Mutating an antibody Fv against a Knr4/Smi1-like protein

A tyrosine near the end of a helix was the landmark of this site on a Knr4/Smi1-like domain-containing protein from Actinomycetes. The antibody's light chain surrounded it, while the heavy chain lay farther back along the same helix. All structures and binding outcomes here were computed, and none was tested by experiment.

Target: MRTRIELAGTFRLNPPASPAAIEREEVAYGGPLPQAYVELLQVSNGMCTDGSLSVLGAEGVVQRNADYEVQTCLPGYFMIGDDGGGSAILLNLRDRRIYEVDMGAMDEASLELCSESLDGLLALGTTLGEREG

Starting Fv: VH: DVQLQESGPSLVKPSQTLSLTCSVTGDSISSRAWSWIRKFPGNRLEYMGYVLSDDDTYYNPSLKSRISITRDTSKNQYYLDLNSVTTEDTATYYCANGGPQYWGQGTLVTVSA VL: DIVLTQSPATLSVTPGNSVSLSCRASQSVSSLLHWYQQKSHESPRLLIKAVSERASGIPSRFSGSGSGTDFTLSINSVETEDFGMYFCQQTTSLPFTFGGGTKLEIK

Residues are numbered sequentially along each chain, without an antibody numbering scheme. Initially, light H34, K49, A50 and E53 contacted the target's tyrosine, Y29, and heavy CDR-H2 met target A20, E23, R24 and V27. Each step mutated the template, meaning the best design up to that point.

The first mutation was light T92Q, in CDR-L3, where the threonine had no stable contact with the target. It made the predicted interaction stronger and entered the template. The glutamine hydrogen-bonded to target Q63, probably because its longer side chain carried a polar group across a gap that threonine could not span.

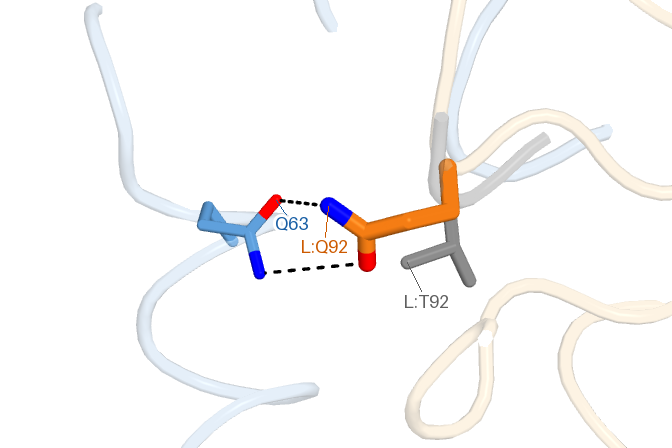
Light T92Q beside target Q63, with the old side chain gray, the new one orange and the target's residues blue. These views use one predicted model apiece and draw its polar contacts as dashes; the text goes by what most predictions agree on, which may be fewer bonds.

The next step paired heavy R32Y in CDR-H1 with light H34Y in CDR-L1. The arginine had grazed target E23; the histidine had rested against target Y29 and hydrogen-bonded to the backbone of target A28. The variant was severely impaired in predicted binding and was dropped. Heavy Y32 bonded through its backbone to target E23, light Y34 added a bond to the target Y29 backbone, and light S30 and S31 gained bonds too. However, light K49 lost its contacts with target Y29, G30 and P32. The larger ring at light 34 may have displaced that lysine, although neither mutation was tested alone.

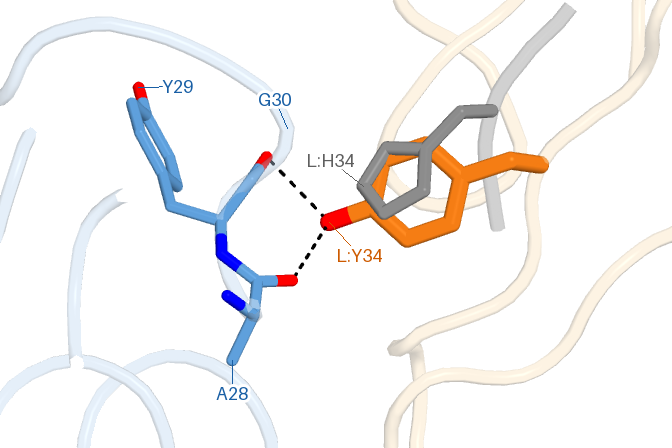
Light H34Y with target A28, Y29 and G30.

Heavy S31K and light S30A followed together. The heavy serine had brushed target E23, and the light serine had lain against target A66. This variant was predicted to bind more tightly and became the template. The lysine still only brushed E23, and the alanine still met A66. A positive charge near a glutamate and a better nonpolar match between alanines were both plausible gains, but their shares could not be separated.

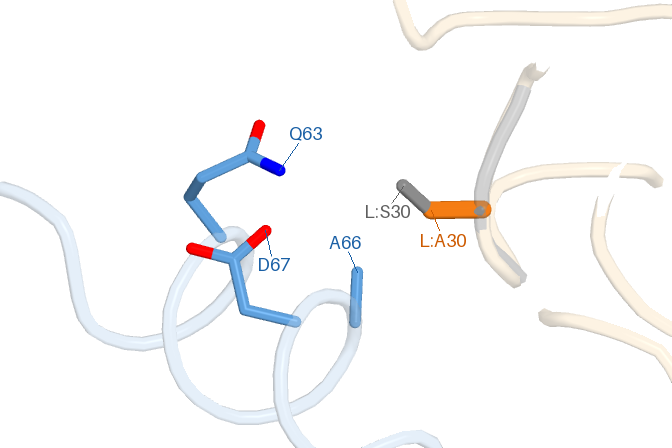
Light S30A with target Q63, A66 and D67.

Light E53Y replaced a CDR-L2 glutamate that hydrogen-bonded to target Y29 and touched target L93. The models suggested a much less potent binder, and the glutamate stayed. The tyrosine contacted target Q71, G76 and L93 and bonded to the backbone of target Y77, but the bond to Y29 was gone. The new contacts apparently could not replace a carboxylate well placed to accept a hydrogen bond from the tyrosine hydroxyl.

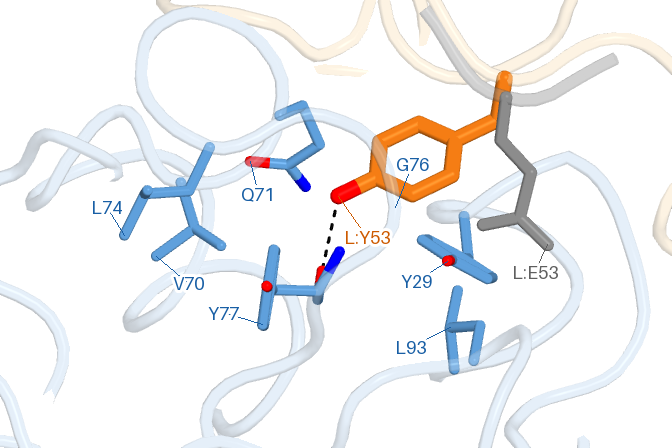
Light E53Y among target Y29, Q71, G76, Y77 and L93.

Light S31T changed a CDR-L1 serine that only skimmed target A66 and T72. Predicted binding improved, and the mutation was carried forward. The threonine settled against target E69, suggesting that its extra methyl group filled a little space while the hydroxyl kept the position polar.

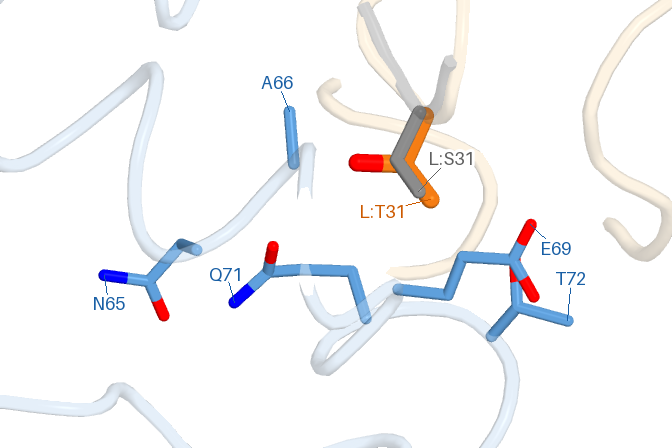
Light S31T with target A66, E69 and T72.

Heavy G98L added a side chain in CDR-H3, where the glycine had scarcely reached target V27. It weakened the computed interaction and was not kept. The leucine did contact V27, but the Fv shifted. Heavy A33 gained contacts with target E23, heavy L52 moved from target A20 to R24, and light A30 and T31 lost target A66 and E69. Bulk here seemed to be accommodated at the expense of CDR-L1.

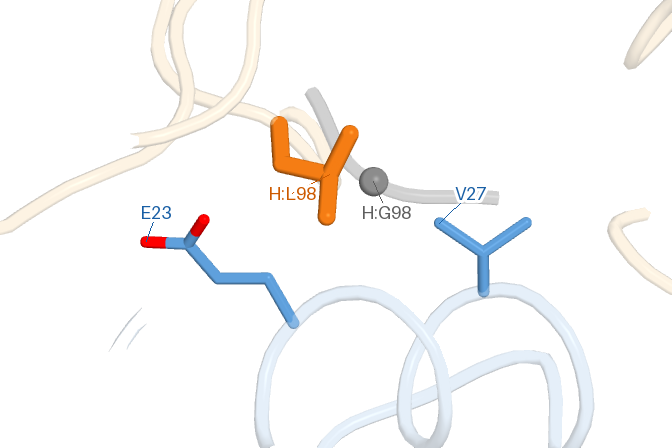
Heavy G98L with target E23 and V27.

Heavy R32D reversed the charge of the arginine at the fringe of target E23. The binder was essentially unchanged in predicted binding, so the template stood. The aspartate bonded through its backbone to E23 but lay near the like charge of target E26. Either these effects offset each other or the side chain mattered little.

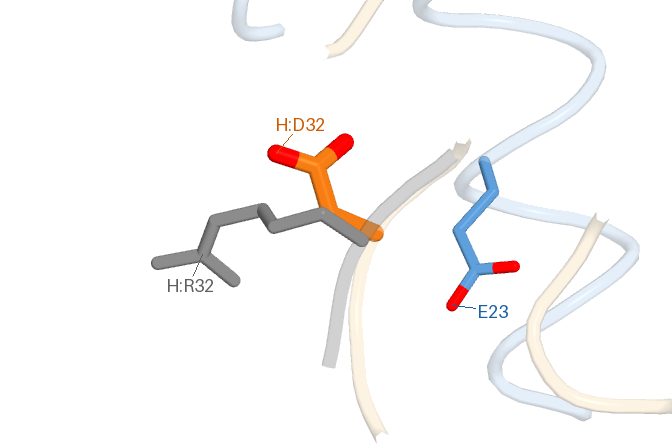
Heavy R32D beside target E23.

Heavy D54I replaced a CDR-H2 aspartate that rested against target A20. The variant was predicted to bind far less tightly and was discarded. Isoleucine still touched A20, while heavy L52 exchanged A20 for target R24. These small changes hardly explained the loss. The aspartate may have supported the loop's turn, as branched isoleucine often cannot, or favored the positive charge of R24.

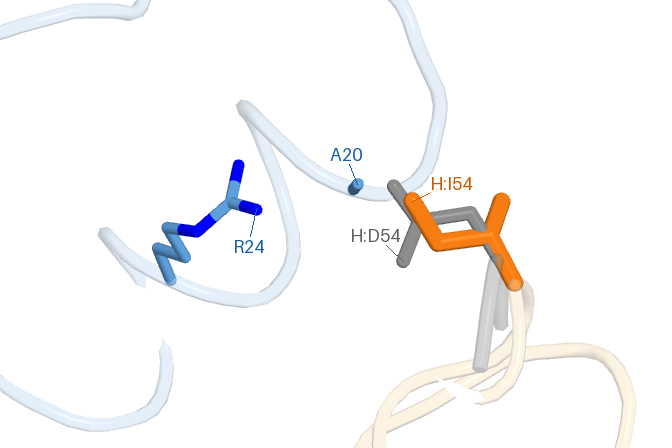
Heavy D54I with target A20 and R24.

Light F96L shrank the CDR-L3 side chain that leaned on target V27. The variant appeared about equally potent in the models, and phenylalanine remained. Leucine made only glancing contact with V27, while light S67 gained a hydrogen bond to target E69. The aromatic ring thus seemed dispensable, though the new bond may have masked a cost.

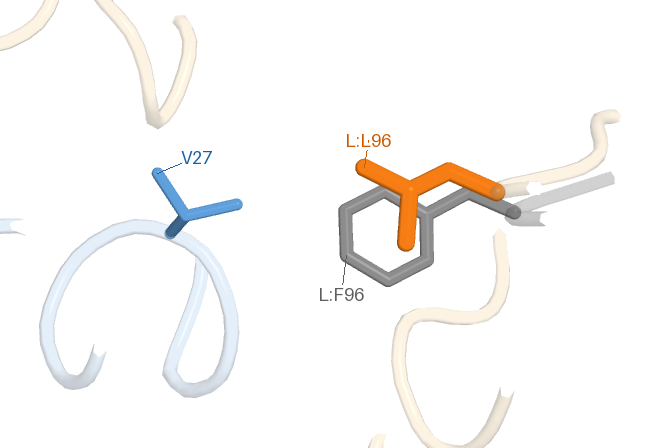
Light F96L beside target V27.

Heavy D56E lengthened the CDR-H2 residue that formed a salt bridge with target R24. Predicted binding held steady, and the template was unchanged. Glutamate kept the bridge, presumably because the flexible arginine could meet a carboxylate at either length.

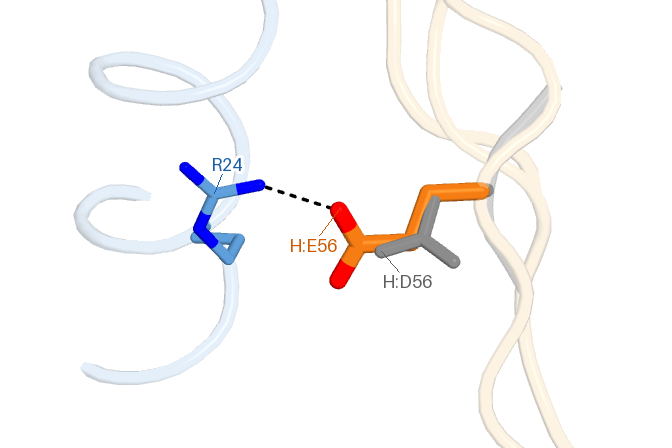
Heavy D56E beside target R24.

Heavy D54A was then combined with light A50D in CDR-L2. The aspartate had touched target A20, and the alanine had nestled against target Y29 and Q71. The pair made the predicted interaction far weaker and was rejected. No reliable bound arrangement emerged, so new contacts could not be read. A charge pressed against the tyrosine could have been costly, but heavy 54 had already proved sensitive, and either mutation might have been responsible.

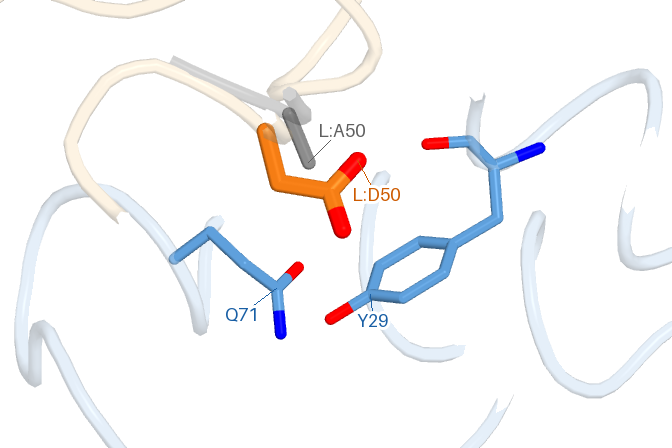
Light A50D with target Y29 and Q71, shown by laying the variant onto the earlier design's pose.

Heavy R32S returned to the arginine that grazed target E23. With serine, the binder was about level with the template in computed binding, and the arginine stayed. Like aspartate and tyrosine before it, serine bonded to E23 through its backbone. The tolerance of two dissimilar replacements suggested that arginine contributed little. It also cast suspicion on light H34Y in the earlier pair, without clearing the bulky tyrosine at heavy 32.

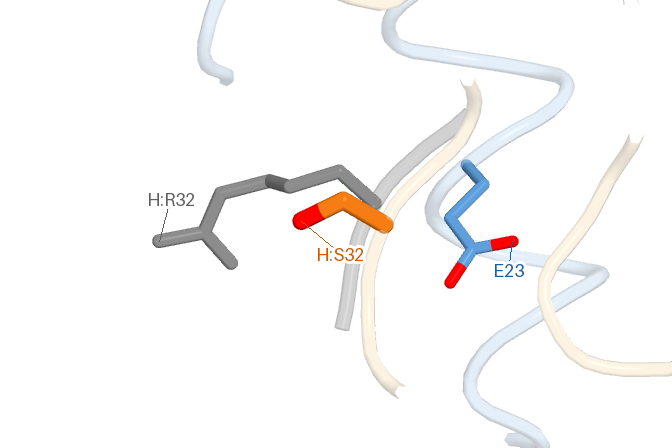
Heavy R32S beside target E23.

Light T31S and light F96P altered the residues lying against target E69 and V27, respectively. This variant was predicted to bind less tightly and was set aside. Serine only skirted target N65, A66, Q71 and T72, and proline had no lasting target contact. Undoing the earlier threonine gain probably contributed, while proline may have added a cost by leaving V27 or constraining CDR-L3.

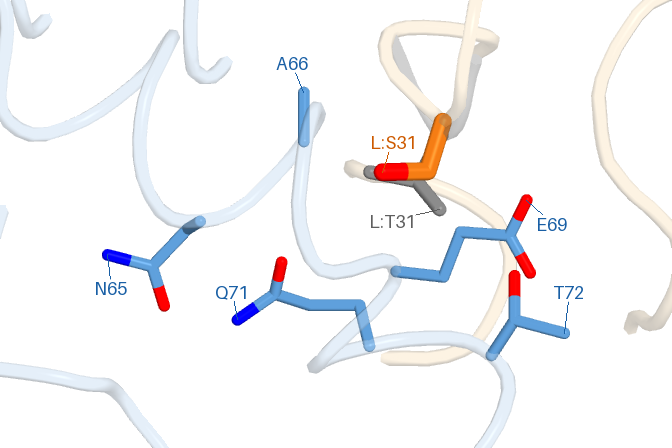
Light T31S with target N65, A66, E69, Q71 and T72.

Heavy Y50W in CDR-H2 was paired with heavy G99D in CDR-H3. The tyrosine had pressed against target V27, which the glycine only just reached. The models indicated a far less potent binder, and neither mutation was kept. Tryptophan retained the V27 contact, while aspartate met target G30 and G31 and came close to target E26. Charge repulsion was a plausible cause, but the larger ring or the loss of glycine's flexibility could also have mattered.

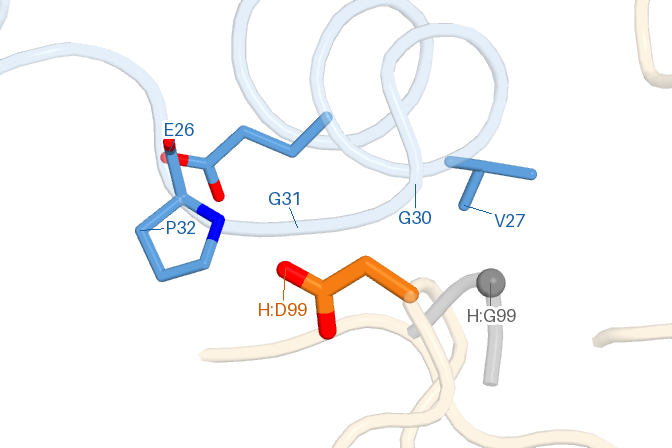
Heavy G99D with target E26, V27, G30 and G31.

The best design overall carried heavy S31K and light S30A, S31T and T92Q. It was predicted to bind far better than the starting Fv, with a confidently modelled interface.

Final Fv: VH: DVQLQESGPSLVKPSQTLSLTCSVTGDSISKRAWSWIRKFPGNRLEYMGYVLSDDDTYYNPSLKSRISITRDTSKNQYYLDLNSVTTEDTATYYCANGGPQYWGQGTLVTVSA VL: DIVLTQSPATLSVTPGNSVSLSCRASQSVATLLHWYQQKSHESPRLLIKAVSERASGIPSRFSGSGSGTDFTLSINSVETEDFGMYFCQQTQSLPFTFGGGTKLEIK

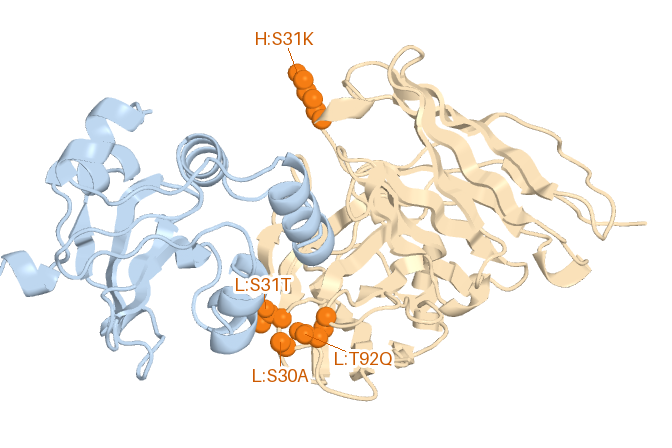
The final complex, with the target pale blue, the binder pale orange and side chains that differ from the start as orange spheres.

For this target, the predictions favored preserving the cluster around its Y29: histidine at light 34, lysine at light 49, a small alanine at light 50 and a hydrogen-bonding glutamate at light 53, though only the last was probed alone. They rewarded modest additions nearby, namely glutamine at light 92 to reach target Q63, threonine at light 31 against target E69, and alanine at light 30 together with lysine at heavy 31. Along the helix, they favored aspartate at heavy 54 and accepted either acid at heavy 56 opposite target R24. Target V27 was served by tyrosine at heavy 50 and phenylalanine or leucine at light 96, while heavy 32 tolerated varied charge. They disfavored tyrosine at light 53, isoleucine at heavy 54 and bulk at heavy 98. Less certainly, they argued against a larger ring at light 34, proline at light 96, and acids at light 50 or heavy 99. New contacts did not rescue variants that gave up established ones around target Y29.